Q: The target is a HIT family protein, with this sequence: MSGCVFCGIVAGEVPAFTVTDEPDGVAFLDTRPVFKGHVLVVPRTHLVTIADLPAETLPGYFRLVRRIAVAVQSGLGSGGTFVAMNNTVSQSVPHLHTHVVPRTKGDGLRGFFWPRTRYADDDEAKGFAERISAALA

The starting minibinder is: MEEIRKRFRELLKGVPLSELPKSPEKAKEIILMEAEDYDEAEKFLIVFSDVAIDYLKERGVKNNSLAAHIWMKDGKIRLGFKISYDPNQ

Predicted starting complex, target first:
Amino acid sequence: MSGCVFCGIVAGEVPAFTVTDEPDGVAFLDTRPVFKGHVLVVPRTHLVTIADLPAETLPGYFRLVRRIAVAVQSGLGSGGTFVAMNNTVSQSVPHLHTHVVPRTKGDGLRGFFWPRTRYADDDEAKGFAERISAALA
Amino acid sequence: MEEIRKRFRELLKGVPLSELPKSPEKAKEIILMEAEDYDEAEKFLIVFSDVAIDYLKERGVKNNSLAAHIWMKDGKIRLGFKISYDPNQ
């Protein structure tokens, strides 16, 4: 889809720190993460919200989301994950994306519209992507 | 999955739309449960998304935020689910 940054990532036309690229979806780092290791999981087709996802594709899509949540926890040593999606409201890119955010007790997360952080450089971001990818089962 | 879906429907049935947060910033955990393993957690995520969308559609709401907090505690997976909506859609 022209002008959609996530479609560009899925097509390999826009660079991203990709965690995995599969028939059920593509997972890549958020460039302005809530916490380092914040992953976005998107369907390969330009669908705007979860309501647009065909019912027969839900299990495969959410299996990928679950696998990413596990990999974030095991690959980064986090205590848990926050998994969220915005459907139209607060959805800055109108292509369905599910946030998978690593969590640690006392990390200060209060909702999911709070100060963002930055990776120090591309090598740090690449390292997070590799650790999560290597932890994928 | 039919048992999990029925359970979620019953839990959401007891929650009037007026009690749901009207922005994702203020979303609170509305359904709390524990999963024995990640396969069960996956089923909960799928069913919650499906049931929550139906619940909101039945009440005329299109704009929403759905979330889950997945946490390991005492060898079990704790799931907290959140729903919010935009009343000005």
């Amino acid at each position: 889809m022209s002008g959609c940054v996530f479609c560009g990532i899925v097509a390999g036309e826009v660079p991203a720190f990709t965690v995995t690229d599969e028939p059920d979806g593509v997972a890549f780092l958020d460039t302005r993460p809530v916490f380092k290791g914040h992953v976005l999981v998107v369907p390969r087709t330009h669908l705007v919200t979860i309501a647009d996802l065909p019912a027969e594709t839900l299990p495969g899509y959410f299996r990928l989301v679950r696998r990413i949540a596990v990999a974030v926890q095991s690959g980064l040593g986090s205590g848990g994950t926050f998994v969220a999606m915005n459907n139209t409201v607060s959805q800055s890119v109108p292509h369905l994306h599910t946030h998978v955010v690593p969590r640690t007790k006392g990390d200060g997360l209060r909702g999911f519209f709070w100060p963002r952080t930055r990776y120090a450089d591309d090598d740090e971001a690449k390292g997070f992507a590799e650790r999560i990818s290597a932890a994928l089962a | 999955m039919e048992e999990i879906r029925k359970r979620f429907r019953e839990l959401l049935k007891g929650v009037p739309l007026s009690e749901l947060p009207k922005s994702p910033e203020k979303a609170k955990e509305i359904i709390l449960m524990e999963a024995e393993d990640y396969d069960e957690a996956e089923k909960f995520l799928i069913v919650f998304s499906d049931v929550a969308i139906d619940y909101l559609k039945e009440r005329g709401v299109k704009n929403n935020s759905l979330a889950a907090h997945i946490w390991m505690k005492d060898g079990k997976i704790r799931l907290g689910f959140k729903i919010s909506y935009d009343p000005n859609q």

A: All structures and effects on binding here come from computation, not experiment.

Q: The first trial is Trp71Glu, in the binder's second strand, where the tryptophan grazes target Gly79 and Gly80. Relative to the starting baseline, would it be expected to raise or lower binding?

A: Lower it, most likely. The model finds no reliable bound arrangement. A broad ring can cover the backbone that glycines leave exposed, which a charged glutamate probably cannot do.

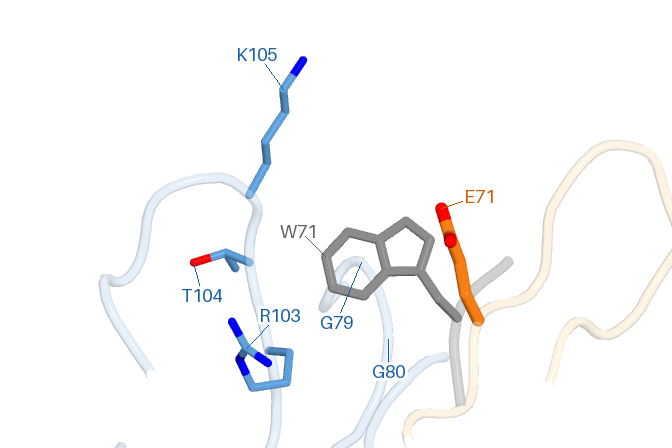
Trp71Glu near target Gly79, Gly80 and Arg103, with the old side chain gray, the new one orange and target residues blue. In every panel, a dashed line is a polar contact in that particular model; the text goes by what most predictions agree on, which may be fewer bonds.

Q: Binder Ala67, on the same strand, rests against target Phe82 and Ala84. Which direction does affinity move with Ala67Met?

A: Downward, in the prediction. The binder no longer docks convincingly, suggesting that methionine is too long for the space beside those residues.

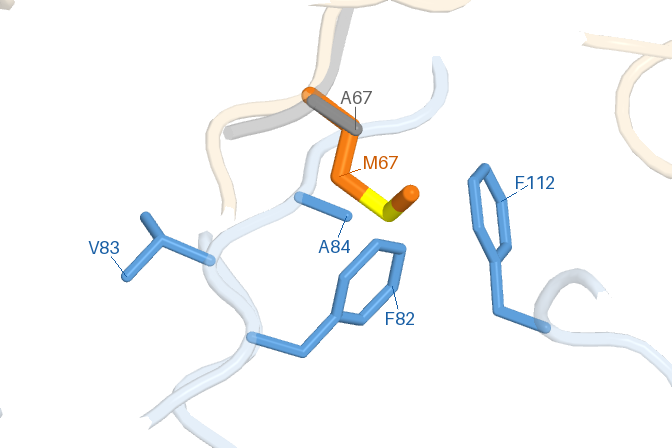
Ala67Met, overlaid on the earlier pose, with target Phe82, Ala84 and Phe112.

Q: Further along, binder Ile70 makes a backbone hydrogen bond with target Thr81. If Ile70His were the only difference from the baseline, would binding remain the same?

A: No, it is predicted to decrease, and the binder's placement becomes uncertain. Histidine has the same backbone groups, so the loss probably reflects isoleucine's nonpolar shape or its preference for strands.

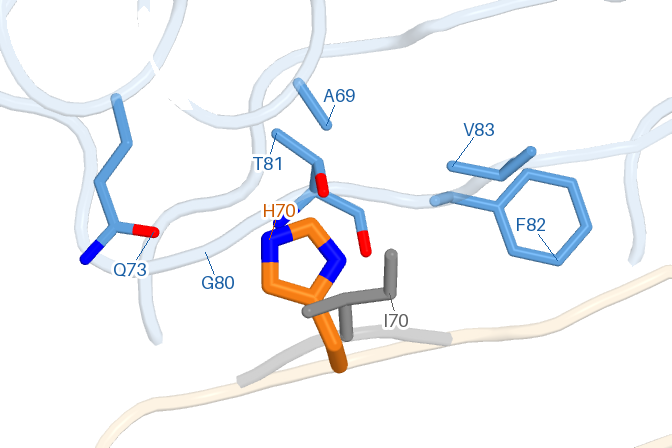
Ile70His, overlaid on the earlier pose, with target Gln73, Thr81 and Val83.

Q: Tyr38, in the binder's second helix, lies against target Arg66 and Val70 and hydrogen-bonds to Gln73. Would Tyr38Arg be expected to raise or lower binding?

A: Lower it, most likely. No dependable complex emerges. The mutation removes an aromatic surface and puts a positive charge near target Arg66, and either could be costly.

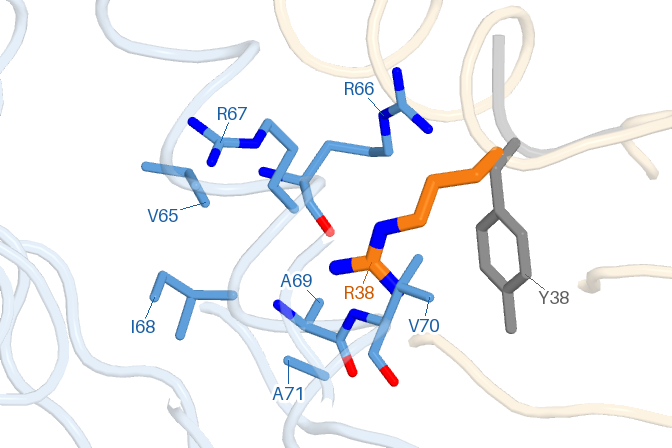
Tyr38Arg, overlaid on the earlier pose, with target Arg66 and Val70.

Q: Met72, in the binder's second strand, only brushes target Gln73 and Gly79. Which way does affinity move with Met72Arg?

A: Upward, by the prediction, so this variant becomes the baseline. Arginine brushes the same two residues, while binder Asn63 loses its hydrogen bond and packing with target Thr88. These contacts do not explain the gain.

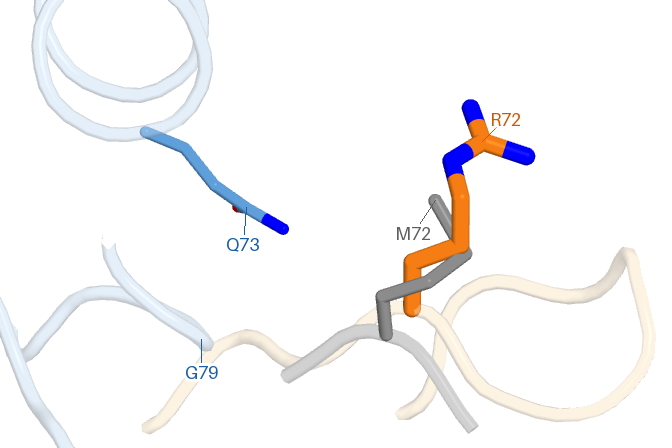
Met72Arg beside target Gln73 and Gly79.

Q: If that lightly touching arginine gave way to serine, in Arg72Ser, would binding stay the same?

A: No, modelled binding decreases, and Arg72 stays. Serine skims target Gln73, Gly79 and Gly80. Elsewhere, contacts appear, including binder Leu45 against target Arg66, but binder His69 loses a hydrogen bond to target Arg103. Such mixed shifts give no clear cause.

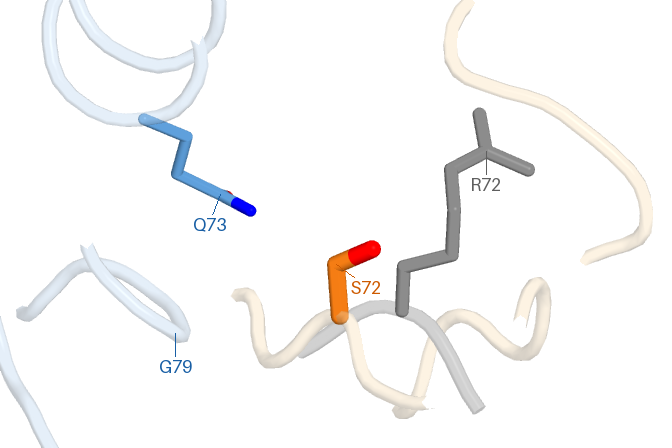
Arg72Ser beside target Gln73 and Gly79.

Q: Pro24, in a binder loop, sits against target Phe112 and shares a backbone hydrogen bond with it. Would Pro24Trp be expected to strengthen or weaken binding?

A: Weaken it greatly, most likely. The model cannot place this binder with confidence. Proline restricts the backbone, and a bulky tryptophan may both loosen the loop and crowd the contact.

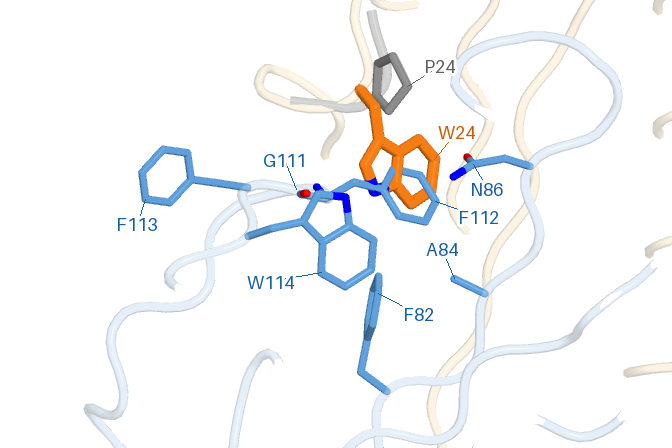
Pro24Trp, overlaid on the earlier pose, with target Phe82, Phe112 and Trp114.

Q: Where does affinity go with Pro24Ile, at that same contact with target Phe112?

A: Far downward, according to the prediction, again without a trustworthy bound structure. Since two hydrophobic replacements of different sizes both fare badly, proline's compact, constrained ring is probably what matters.

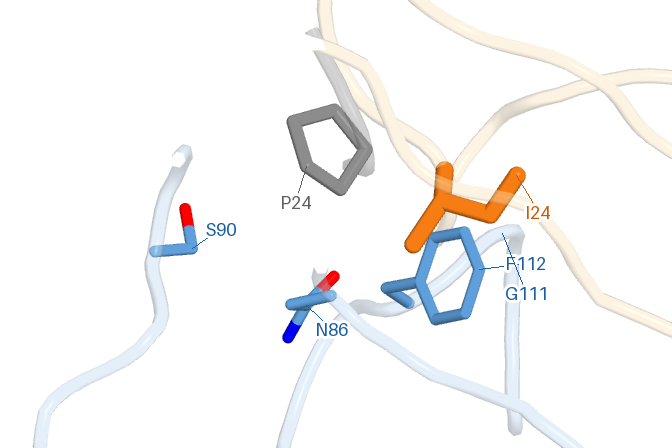
Pro24Ile, overlaid on the earlier pose, with target Asn86, Gly111 and Phe112.

Q: Lys82, in the binder's third strand, leans on the target's Phe82. With Lys82Ser as the only change, would binding remain the same?

A: No, it is predicted to increase greatly, and the baseline now carries Ser82 with Arg72. Serine just grazes target Phe112. Binder Pro24 gains packing with target Val89, binder Trp71 meets target Thr104, and binder Tyr38 hydrogen-bonds to target Gln73. Removing a long, charged side chain from an aromatic patch may let the surrounding interface settle closer.

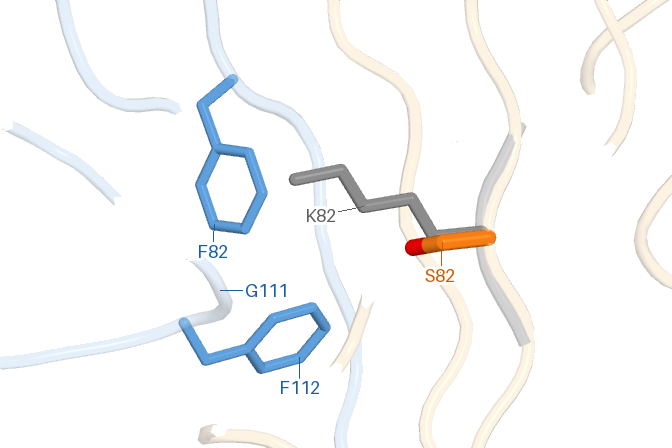
Lys82Ser near target Phe82, Gly111 and Phe112.

Q: Asn64, in the binder's second strand, lies against target Asn87, with a hydrogen bond between their backbones and another besides. Should Asn64Thr raise or lower binding?

A: Lower it sharply, the model predicts, leaving no well-defined docking. Threonine is polar too, but it branches near the backbone and probably cannot reproduce the reach and bonding of asparagine's amide.

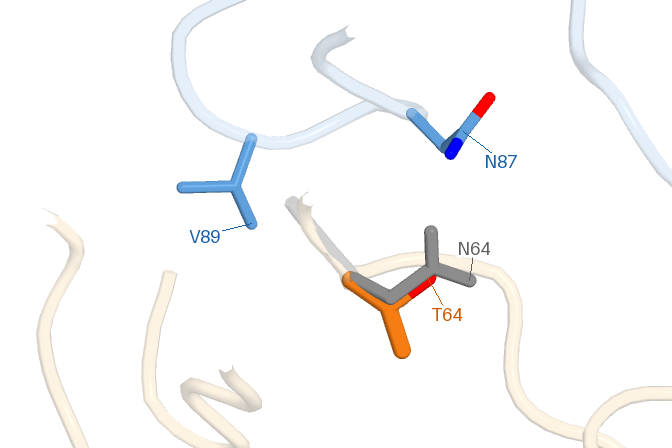
Asn64Thr near target Asn87 and Val89.

Q: Glu42, in the binder's second helix, forms salt bridges with target Arg63 and Arg66 and nestles against both. Which direction does affinity take with Glu42Tyr?

A: Steeply downward, as computed. Tyrosine contacts target Val65 and Arg66, but the salt bridges are gone. Aromatic packing apparently cannot replace a negative charge between these arginines.

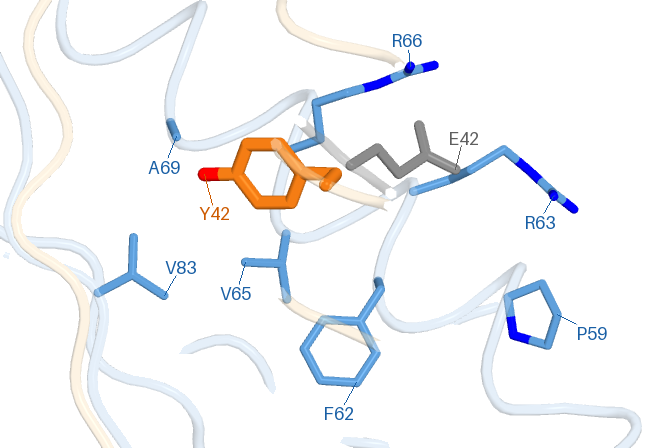
Glu42Tyr among target Arg63, Val65 and Arg66.

Q: Leu66, in the binder's second strand, pairs its backbone with target Met85. Would binding hold steady with Leu66Arg alone?

A: No, a large decrease is predicted, and no credible complex forms in the model. Placing a charge beside the target's nonpolar methionine plausibly costs enough to upset the strand pairing.

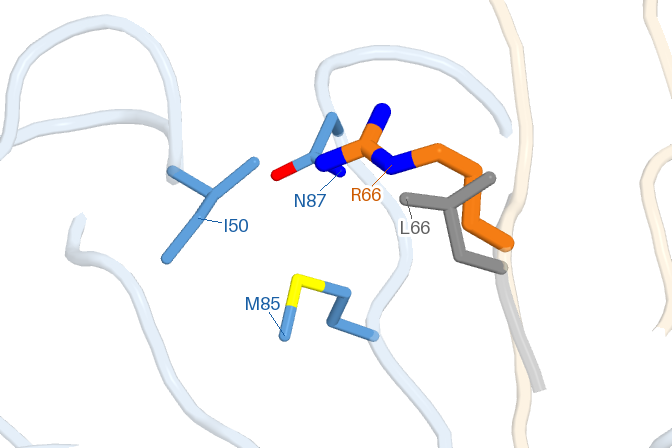
Leu66Arg, overlaid on the earlier pose, with target Ile50, Met85 and Asn87.

Q: Gln89, at the binder's tail, makes glancing contact with target Thr88 and Val89. Would Gln89Ser be expected to raise or lower binding?

A: Lower it, most likely. Serine keeps no consistent contact with the target, although binder Ile46 gains packing with target Pro59 and binder Ser65 hydrogen-bonds to the backbone of target Met85. Glutamine's longer reach may help, but its contact is too light to make that explanation firm.

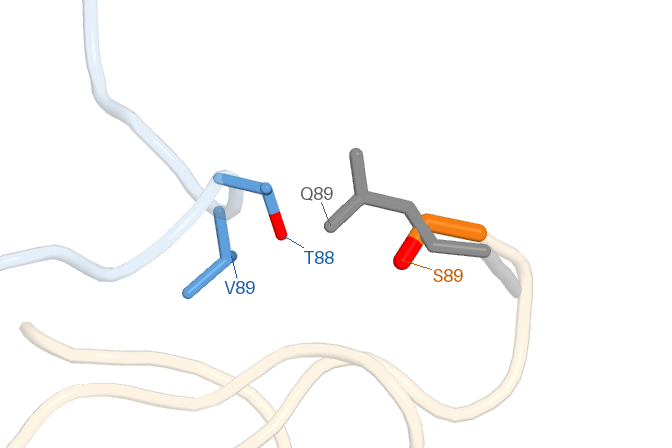
Gln89Ser near target Thr88 and Val89.

Q: Back at binder Leu66, the backbone partner of target Met85, which way does affinity move with Leu66Trp?

A: Downward, in the model. Tryptophan keeps the backbone bond and presses against target Phe62 and Met85, and binder Ile46 picks up target Leu58. Added contact need not mean a better fit: taken with the arginine result, this suggests a site suited to a medium-sized nonpolar side chain.

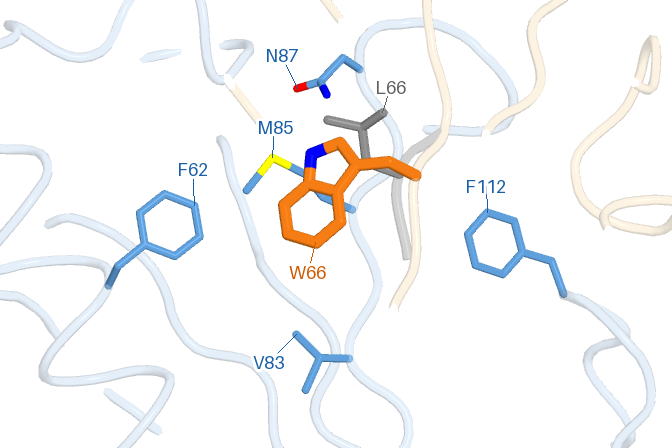
Leu66Trp near target Phe62, Val83 and Met85.

Q: Binder Ala68, in the same strand, shares a backbone hydrogen bond with target Val83. If Ala68Pro were the only difference, would binding remain the same?

A: No, it is expected to fall a long way, and the bound position is left unresolved. Proline lacks the backbone amide hydrogen and tends to distort strands, so it probably breaks the pairing.

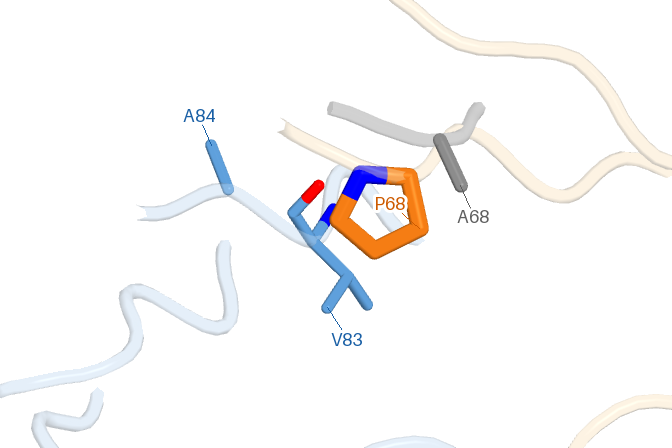
Ala68Pro, overlaid on the earlier pose, with target Val83 and Ala84.

Q: Next door, binder His69 rests on target Phe82 and hydrogen-bonds to target Arg103. Would His69Ser be expected to raise or lower binding?

A: Raise it, most likely, and Ser69 joins the baseline. Serine only skims target Thr81, Phe82 and Arg103. Binder Ile46 and Asn63 gain packing with target Leu58 and Thr88 respectively, while binder Ser65 loses touch with target Phe112. A smaller side chain may ease the strand's fit enough to outweigh the lost bond.

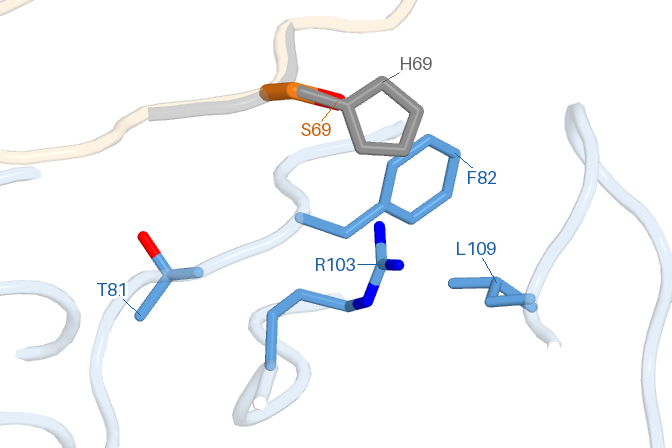
His69Ser near target Thr81, Phe82 and Arg103.

Q: Binder Ile70 still pairs its backbone with target Thr81. Which direction does affinity move with Ile70Thr?

A: Far downward, by the prediction, even though threonine keeps that pairing and adds hydrogen bonds to the same residue. With histidine also unfavorable, the position seems to need a nonpolar side chain. New hydrogen bonds may not repay the cost of taking a hydroxyl out of water.

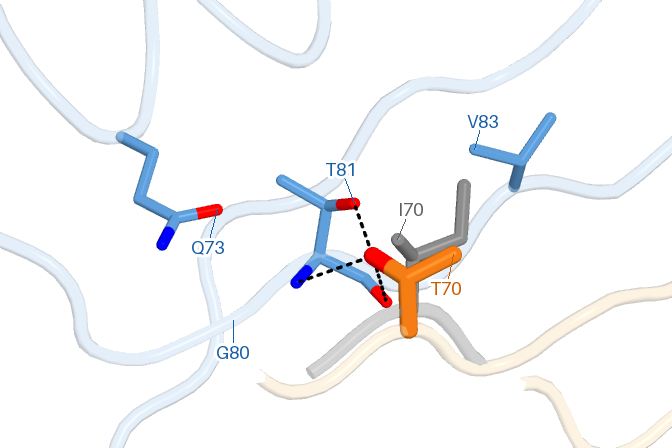
Ile70Thr near target Gln73, Thr81 and Val83.

Q: Would binding stay the same with just Ala68Gly, where the binder's backbone meets target Val83?

A: No, computed binding drops greatly. The backbone bond survives, but binder Tyr38 loses its hydrogen bond to target Gln73, and binder Asn63 leaves target Thr88 and Val89. Glycine may make the strand too flexible, so it and proline could disturb the same geometry in different ways.

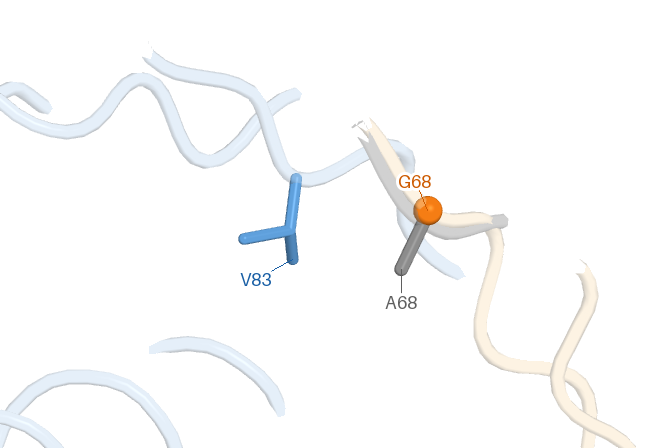
Ala68Gly beside target Val83.

Q: Which design ranks best overall?

A: The one combining Met72Arg, Lys82Ser and His69Ser, which is predicted to bind far better than the start and has a confidently modelled interface. Its sequence is: MEEIRKRFRELLKGVPLSELPKSPEKAKEIILMEAEDYDEAEKFLIVFSDVAIDYLKERGVKNNSLAASIWRKDGKIRLGFSISYDPNQ

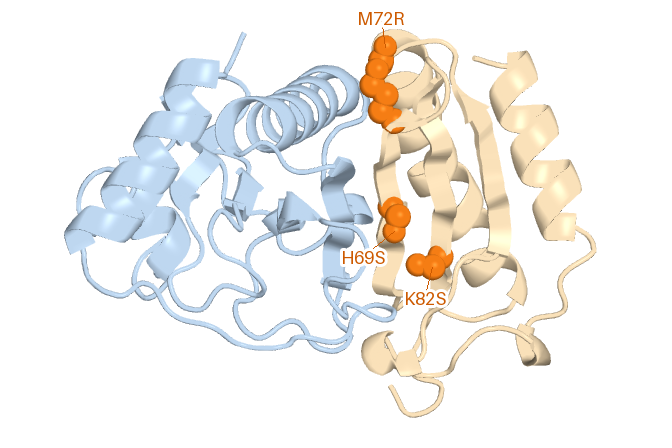
The whole final complex, with the target pale blue, the binder pale orange and the side chains that differ from the start as orange spheres.

Q: What does this target want from a binder?

A: The predictions favor a binder strand whose Asn64, Leu66, Ala68 and Ile70 pair with the backbones of target Asn87, Met85, Val83 and Thr81. That strand does best with an amide at 64, medium-sized nonpolar side chains at 66 and 70, alanines at 67 and 68, tryptophan at 71 and, for unclear reasons, arginine at 72. Near target Phe82, small serines are preferred at binder positions 69 and 82.

Around the strand, they favor binder Glu42 between target Arg63 and Arg66, binder Tyr38 against target Arg66 and Val70, binder Pro24 at target Phe112, and glutamine at the binder's tail. They argue against proline or glycine in the middle of the strand, extra bulk at 66 or 67, charge at 66, polar groups at 70, and trading the salt bridges for aromatic packing.